User: The target is a Mut7-C RNAse domain-containing protein from unclassified Elusimicrobiota, possibly just one domain of it, and the binder is a 63-residue minibinder.

Target: MKCNGEQPRFIADFMLGRLARWLRILGYDAKYVTEKNRFNSILESLRESRIILTRDHHLNVNGLEVIRIRNTHFGQQLLQLTRETGLVVSRKQLLSRCALCNTATKTITNKEEIRSLVPQYVYETKDEFSQCPCCRRIYWRGSHLALLLSDLEKYGIKVNQ

Starting binder: EFTMDIEADTPFEAYFKVFRIFYEGGDGEDLEELDQFFATAETVEVLNEKGETVSKAPFSYFL

Predicted starting complex, target first:
Amino acid sequence: MKCNGEQPRFIADFMLGRLARWLRILGYDAKYVTEKNRFNSILESLRESRIILTRDHHLNVNGLEVIRIRNTHFGQQLLQLTRETGLVVSRKQLLSRCALCNTATKTITNKEEIRSLVPQYVYETKDEFSQCPCCRRIYWRGSHLALLLSDLEKYGIKVNQ
Amino acid sequence: EFTMDIEADTPFEAYFKVFRIFYEGGDGEDLEELDQFFATAETVEVLNEKGETVSKAPFSYFL
């Protein structure tokens, strides 16, 4: 047993890149593999204790944790993951991981540091920012994430504070 | 690089429709390419019917 209470970690195959990006936006560690060959995703799953996300029903290997994703709608995909992995959606985790690089972000504690890196409107109206230490992309919570969270509750997905 | 046709009166409306597709998923023949676009896209450009850029923003601006 490698993990004892840590959040689930994922590796999504080439068919599920959009899902991988969404999981990162929610703050989950989700790798994305563009190769159609399963060998590398199997190795990373075993080495790093990652749950394989795939649409392919033929993957059946002892010792692997695999979830076959059936729906294309993210709300339904996420509902399945909450049921099968115990994944929890939390407002505090939003944008805590870089949606592009899958690297944990750093909270910006001095807003002046990013003044020239974001639009003036955003700088003036937002108070919470995070930044990827790898690619330096800056994140803040927009209106679409708020709408997403409200919509997830309609699917029966609890959103924690 | 991936291009899709969006019927919209403003760049804001176009970005909103792209976000809806990001959330809901596509239903066309190019689902794999669309999925890879959303997985890796850094920027989104809105082009008019003449192919001229009328708006460009990082993908993250529309979260």
């Amino acid at each position: 047993m490698k993990c004892n209470g840590e959040q689930p970690r994922f590796i999504a195959d080439f068919m599920l890149g959009r899902l991988a990006r969404w999981l990162r936006i929610l703050g989950y560690d989700a790798k994305y593999v563009t190769e159609k060959n399963r060998f590398n995703s199997i190795l990373e799953s075993l080495r790093e204790s990652r749950i394989i996300l795939t649409r392919d029903h033929h993957l059946n290997v002892n010792g692997l944790e695999v979830i076959r994703i059936r729906n294309t709608h993210f709300g339904q995909q996420l509902l399945q993951l909450t049921r099968e992995t115990g994944l929890v959606v939390s407002r505090k985790q939003l944008l805590s991981r870089c949606a592009l690089c899958n690297t944990a972000t750093k909270t910006i504690t001095n807003k002046e540091e990013i003044r020239s890196l974001v639009p003036q409107y955003v700088y003036e109206t937002k108070d919470e920012f995070s930044q990827c230490p790898c690619c330096r992309r800056i994140y803040w919570r927009g209106s679409h994430l708020a709408l997403l969270l409200s919509d997830l509750e309609k699917y029966g997905i609890k959103v924690n504070q | 690089e991936f291009t899709m046709d969006i019927e919209a009166d403003t760049p804001f409306e176009a970005y909103f429709k792209v976000f809806r597709i990001f959330y809901e998923g596509g239903d066309g023949e190019d689902l794999e390419e669309l999925d890879q676009f959303f997985a890796t896209a850094e920027t989104v450009e809105v082009l008019n019917e003449k192919g001229e850029t009328v708006s460009k923003a990082p993908f993250s601006y529309f979260l």

Where do they meet?

Model: The site centers on the target helix carrying Arg18, Arg21, Trp22 and Ile25, flanked by Phe74, His144 and Arg137. The binder covers it with two helices and its tail. All structures and binding effects here are computed predictions, not experimental observations. Each variant is compared with the template, the best design so far.

User: What happens with binder Ile21 to Glu, Asp35 to Trp and Thr40 to Leu?

Model: Asp35 forms a salt bridge with target Arg18, while Ile21 and Thr40 only graze the target. The variant ranks far worse, with no reliable binding pose. Losing that charge pair may matter, though the swaps cannot be separated.

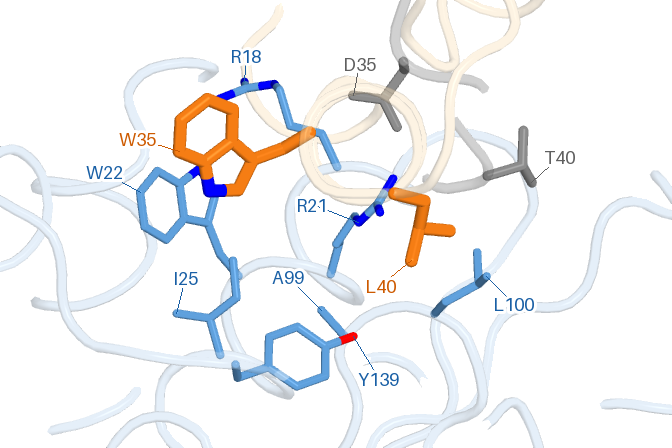
Asp35 to Trp and Thr40 to Leu, overlaid on the template's pose near target Arg18, Arg21 and Leu100, with old side chains gray, new ones orange and target residues blue. Throughout, dashed lines are the polar contacts of just the one model drawn; the text counts only contacts that most of the models share.

User: And Phe22 to Tyr, Glu32 to Arg and Phe38 to Met?

Model: Phe22 lies against target Arg18, Arg21, Trp22 and Ile25, Glu32 pairs with target Lys36, and Phe38 rests on Arg18. These swaps are predicted to destabilize the complex greatly, leaving its geometry uncertain. Arg32 would face a like charge, one possible cause.

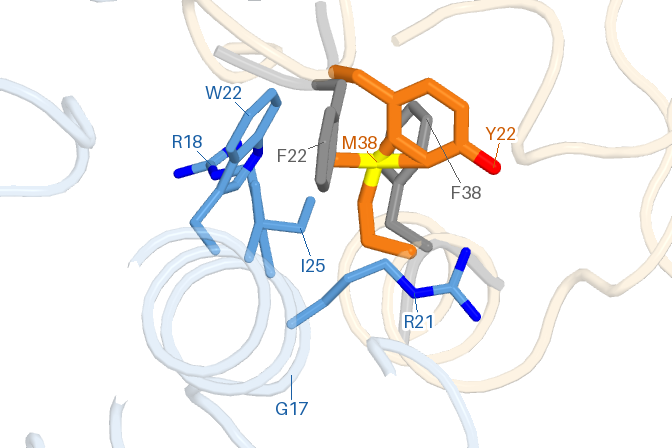
Phe22 to Tyr and Phe38 to Met, with target Arg18, Arg21 and Trp22.

User: What about Phe22 to Glu, Tyr23 to Glu and Pro58 to Ile?

Model: Beside Phe22 in the first helix, Tyr23 contacts target Trp22, His73, Phe74 and Leu148 and hydrogen-bonds to Asp151. Pro58 brushes target Arg137. This ranks far worse and finds no dependable pose, plausibly because burying carboxylates against a largely hydrophobic patch is costly.

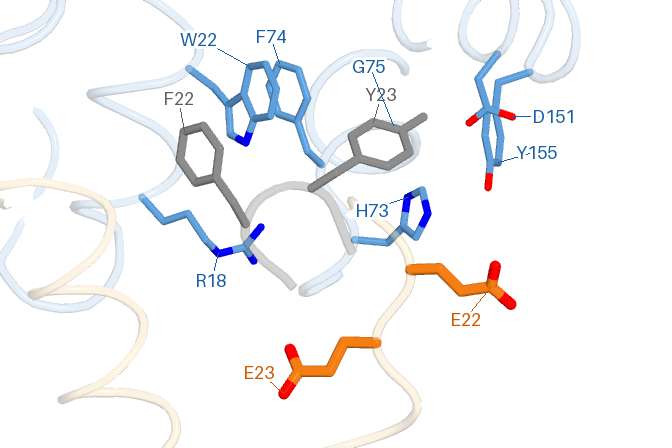
Phe22 to Glu and Tyr23 to Glu, overlaid on the template's pose by target Trp22, Phe74 and Asp151.

User: How about Gly25 to Ser, Glu32 to Asn and Tyr61 to Ser?

Model: Gly25 sits in a loop near target Arg18 and Thr72, Glu32 pairs with target Lys36, and Tyr61 leans on target Pro119 and Trp140. Large destabilization is predicted, and the binder's placement becomes unclear. Losing both a charge pair and aromatic packing could explain it.

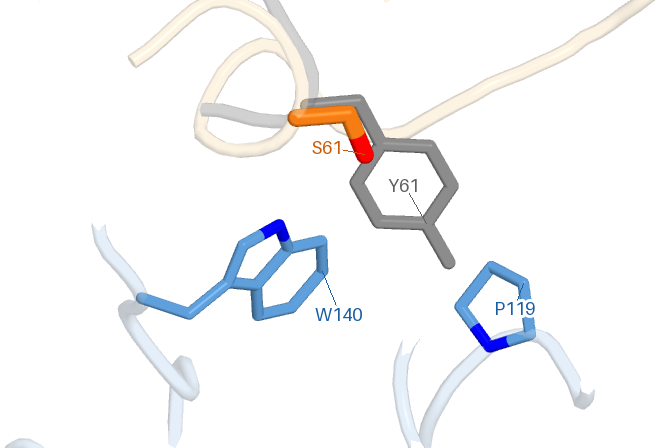
Tyr61 to Ser, with target Pro119 and Trp140.

User: What does Phe22 to Met do alone?

Model: The ring spans target Arg18, Arg21, Trp22 and Ile25. The variant ranks worse. Met keeps the backbone hydrogen bonds and still touches Arg21 and Trp22, but no longer packs against Arg18 or Ile25. A flexible chain apparently covers this surface less well than a broad ring.

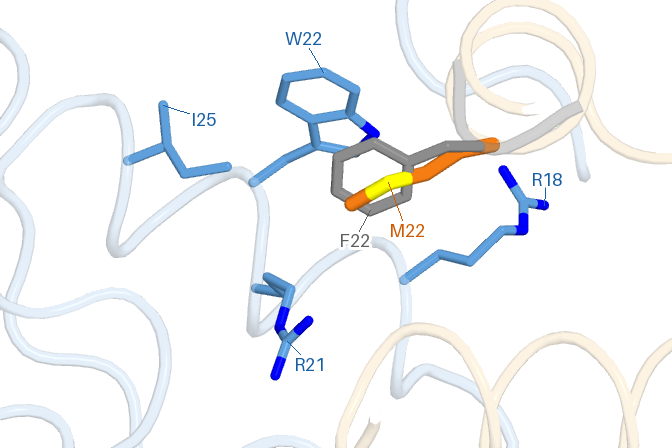
Phe22 to Met, with target Arg18, Arg21, Trp22 and Ile25.

User: And Leu63 to Arg?

Model: This terminal residue touches target Ile25, and its backbone bonds to those of His144 and Leu145. The swap is predicted to destabilize the complex severely, with no trustworthy pose. Positive charge probably suits neither the hydrophobic contact nor the nearby target arginines.

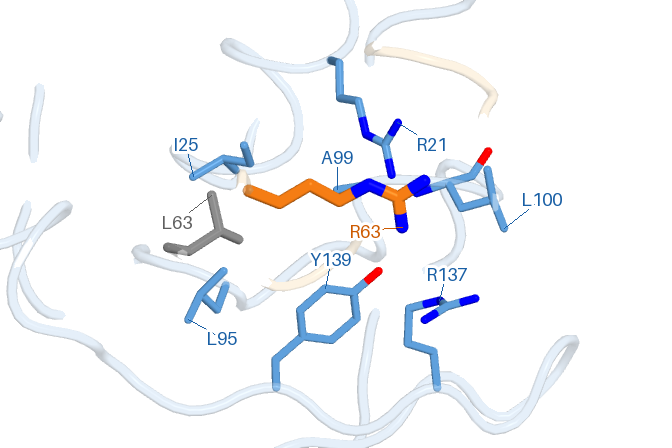
Leu63 to Arg, overlaid on the template's pose near target Arg21, Ile25 and Arg137.

User: What comes of Tyr23 to Phe with Ser60 to Asp?

Model: Tyr23 sits by target Phe74 and hydrogen-bonds to Asp151, while Ser60, in the tail, touches target Tyr139. The pair ranks better and becomes the template. Phe23 loses the bond to Asp151 but reaches target Leu152 and Tyr155. Asp60 forms salt bridges with target Arg21 and Arg137, and binder Arg20 now pairs with Asp151. Wider packing, better charge matching or both may be responsible.

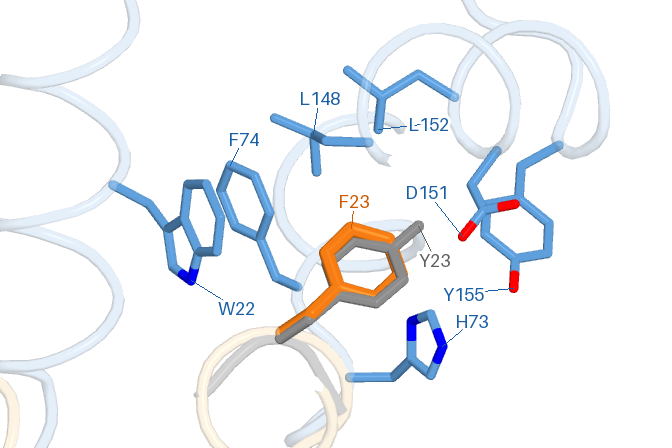
Tyr23 to Phe, with target Phe74, Asp151, Leu152 and Tyr155.

User: From there, what about Phe23 to Asp, Asp35 to Trp and Pro58 to Asp?

Model: Phe23 fills the patch around target Phe74, Asp35 pairs with target Arg18, and Pro58 skims target Arg137. The ranking is far worse, and no pose is convincing. Removing hydrophobic packing and a salt bridge together is a likely reason.

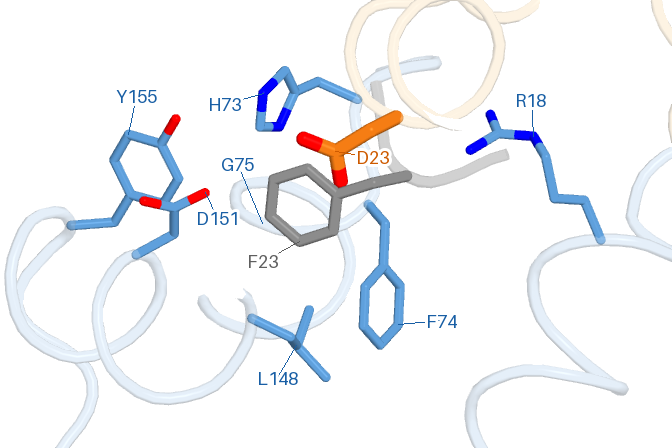
Phe23 to Asp, overlaid on the template's pose by target Phe74, Leu148 and Asp151.

User: And Phe23 to Asp with Leu31 to Met and Glu32 to Lys?

Model: Besides Phe23 in its patch, Leu31 touches target Thr72 and Glu32 touches target Phe14. The variant is predicted to destabilize the complex. Asp23 trades the patch for a hydrogen bond to target His144, Met31 just brushes Arg18, and Lys32 makes no lasting contact. The new bond seemingly cannot replace the lost packing.

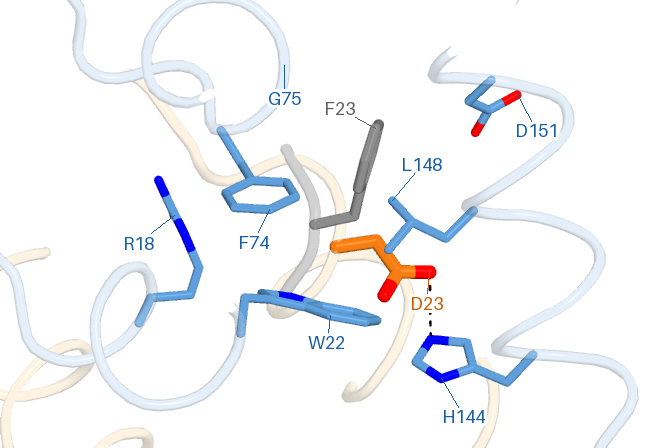
Phe23 to Asp, with target Trp22, Phe74 and His144.

User: What does Thr40 to Val do?

Model: Thr40, in the second helix, only grazes target Arg21 and Leu100. The variant ranks about the same, so the template stays. The similarly shaped Val makes the same faint contacts, suggesting the hydroxyl contributes little.

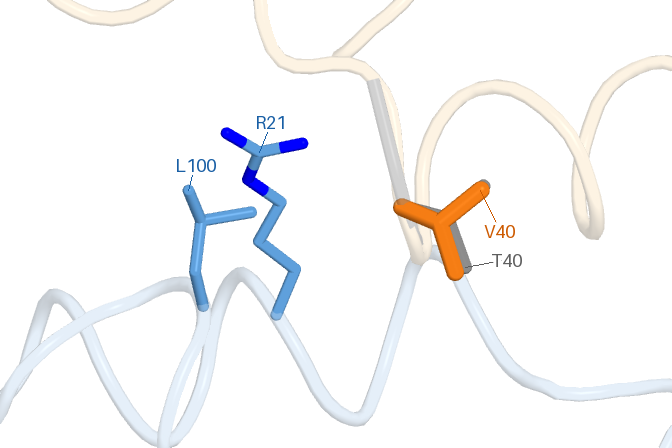
Thr40 to Val, with target Arg21 and Leu100.

User: How do Phe22 to Ala, Asp35 to Leu and Phe38 to Tyr fare?

Model: All three original side chains touch target Arg18, Asp35 through a salt bridge. The variant ranks far worse, without a credible pose. It probably strips too much packing and charge pairing from that arginine.

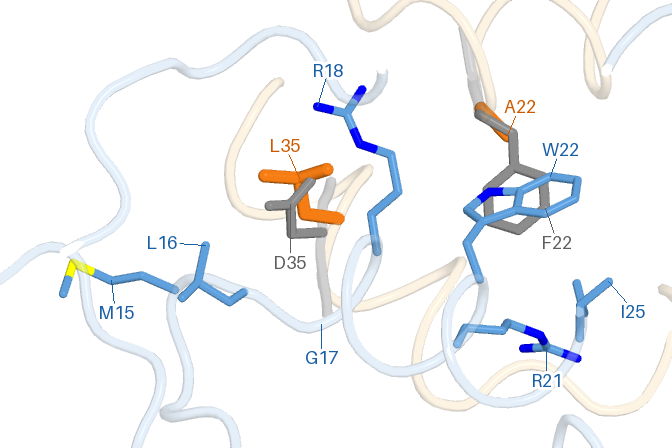
Phe22 to Ala and Asp35 to Leu, with target Arg18, Arg21 and Trp22.

User: And Phe19 to Tyr, Phe22 to Tyr and Glu42 to Pro?

Model: Both rings touch target Trp22, Phe19 also meets His144, and Glu42 rests against target Leu100. The set is predicted to destabilize the complex markedly, and the pose is unresolved. The hydroxyls may fit poorly, or proline may distort its loop.

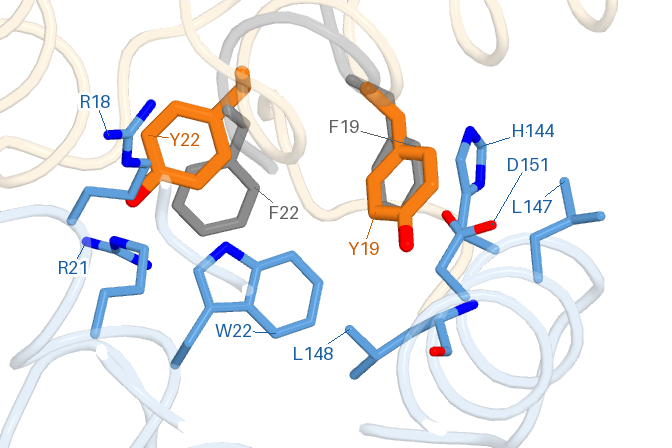
Phe19 to Tyr and Phe22 to Tyr, with target Trp22, His144 and Leu148.

User: What about Asp35 to Glu?

Model: Asp35 lies against target Arg18 in a salt bridge. The swap is predicted to stabilize the complex and joins the template. Glu keeps the bridge, touches target Met15 and hydrogen-bonds to the backbone of Gly17 and Arg18, although binder Asp60 loses its bridge to Arg137. The extra methylene likely helps the carboxylate reach the backbone NH groups at the start of the target helix.

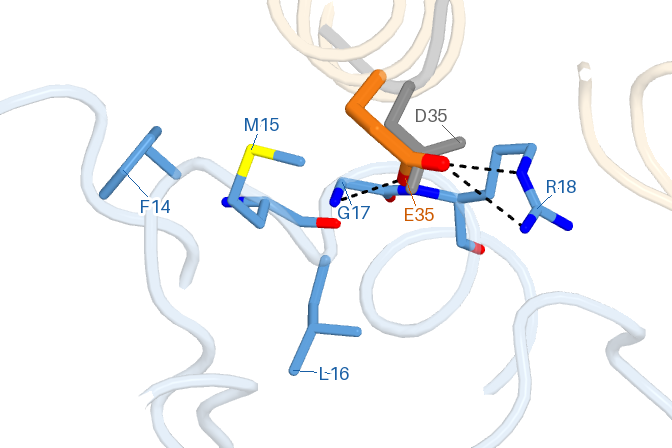
Asp35 to Glu, with target Met15, Gly17 and Arg18.

User: And Phe37 to His with Ala41 to Tyr?

Model: Phe37 barely reaches target Arg21, and Ala41 bonds to that arginine through its backbone. This variant ranks far worse. Tyr41 keeps the bond and His37 has no persistent target contact. The contacts do not explain so large a drop.

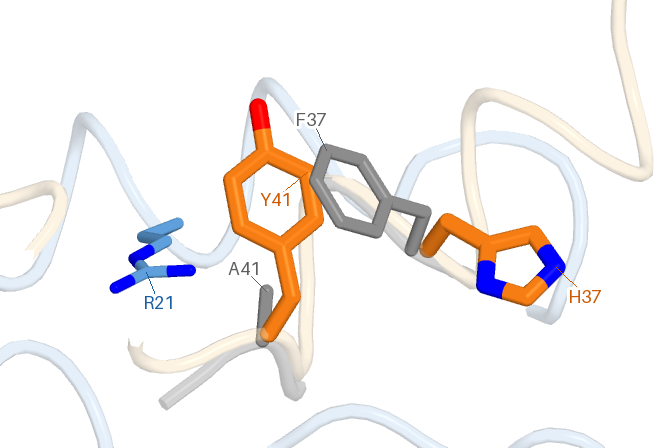
Phe37 to His and Ala41 to Tyr, with target Arg21.

User: What happens with Phe19 to Tyr, Phe22 to Gln and Gly25 to Arg?

Model: The rings flank target Trp22, and Gly25 lies near target Arg18 and Thr72. The prediction is a strongly destabilized complex. Tyr19 gains hydrogen bonds to the backbone of target His144 and Leu148, and Arg25's backbone bonds to Arg18. However, Gln22 packs only against Trp22, and binder Phe23 loses its backbone bonds to Arg18 and Phe74. Those losses appear to outweigh the gains.

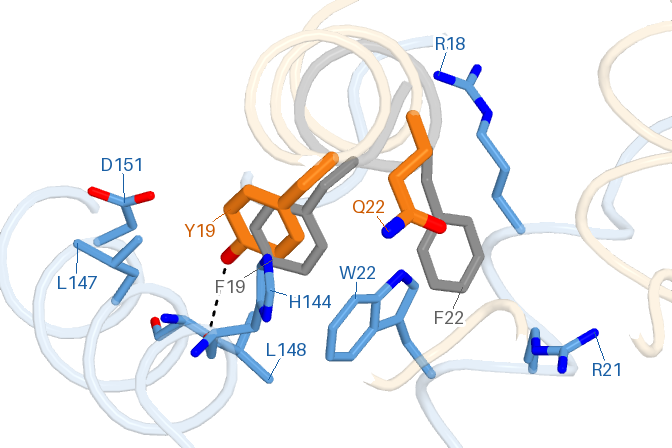
Phe19 to Tyr and Phe22 to Gln, with target Arg18, Trp22 and His144.

User: And Asp60 to Lys?

Model: Asp60 pairs with target Arg21 and touches Tyr139. The reversal ranks far worse. Lys bonds to the backbone of target Ile138 and touches Trp140, but the salt bridge is gone. With Arg21 and Arg137 nearby, charge repulsion is a likely cause.

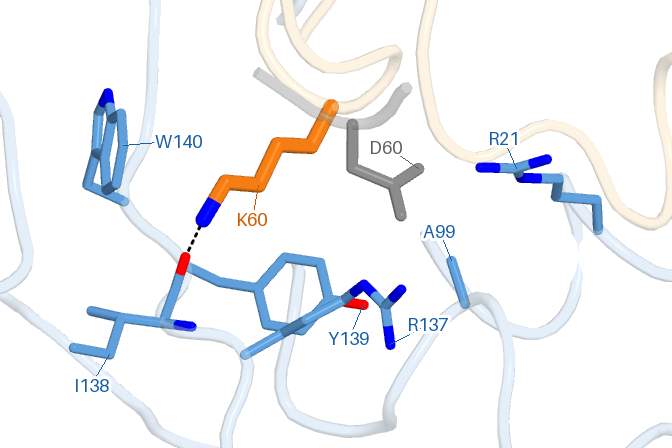
Asp60 to Lys, with target Arg21, Arg137, Ile138 and Trp140.

User: What about Gln36 to Lys, Ala39 to Gly and Phe62 to Leu?

Model: Gln36 touches target Thr34, Ala39 sits against target Gly17 and Tyr32, and Phe62 bonds through its backbone to target His144. The variant ranks better and becomes the template. Lys36 and Leu62 keep those contacts, while Gly39 touches only lightly. Binder Thr40 now meets Tyr32, and Asp60 regains Arg137. Removing the methyl may let the helix settle differently, but no swap can be credited individually.

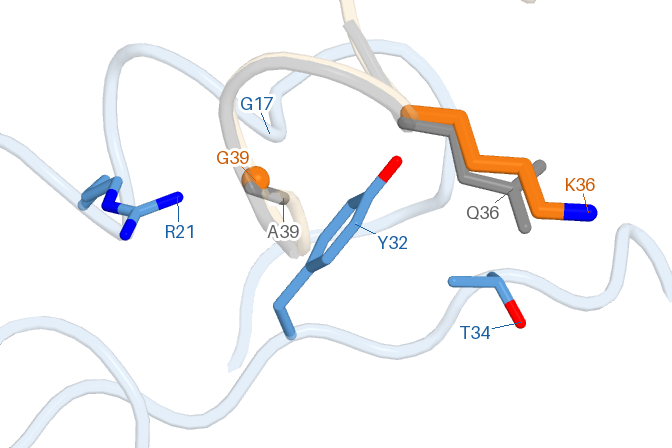
Gln36 to Lys and Ala39 to Gly, with target Gly17, Tyr32 and Thr34.

User: Which design is best overall?

Model: That one, which carries Phe23, Glu35, Lys36, Gly39, Asp60 and Leu62. It ranks far better than the start, and its predicted interface is confident.

Final binder: EFTMDIEADTPFEAYFKVFRIFFEGGDGEDLEELEKFFGTAETVEVLNEKGETVSKAPFDYLL

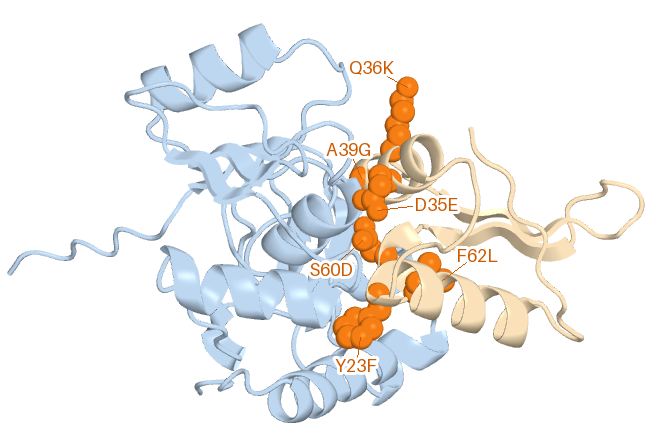
The final complex, with the target pale blue, the binder pale orange and side chains that differ from the start as orange spheres.

User: So what does this target want from a binder?

Model: The predictions favor an aromatic cluster around target Trp22. Phe at binder position 22 ranks above Met, and Phe23 extends the cluster toward target Phe74, Leu148 and Tyr155. Phe19, Phe38 and Tyr61 also line the interface, though none is tested alone.

They also favor acids facing the target's arginines: Glu at binder position 35 for Arg18 and the backbone beside it, and Asp at 60 for Arg21 and Arg137. Binder Leu63 supplies a hydrophobic end against target Ile25, while position 40 accepts Thr or Val.

The clearest things to avoid are positive charges at binder positions 60 and 63. On evidence from combined swaps, the predictions also disfavor small or polar residues at 22, acids at 23 and losing the carboxylate at 35.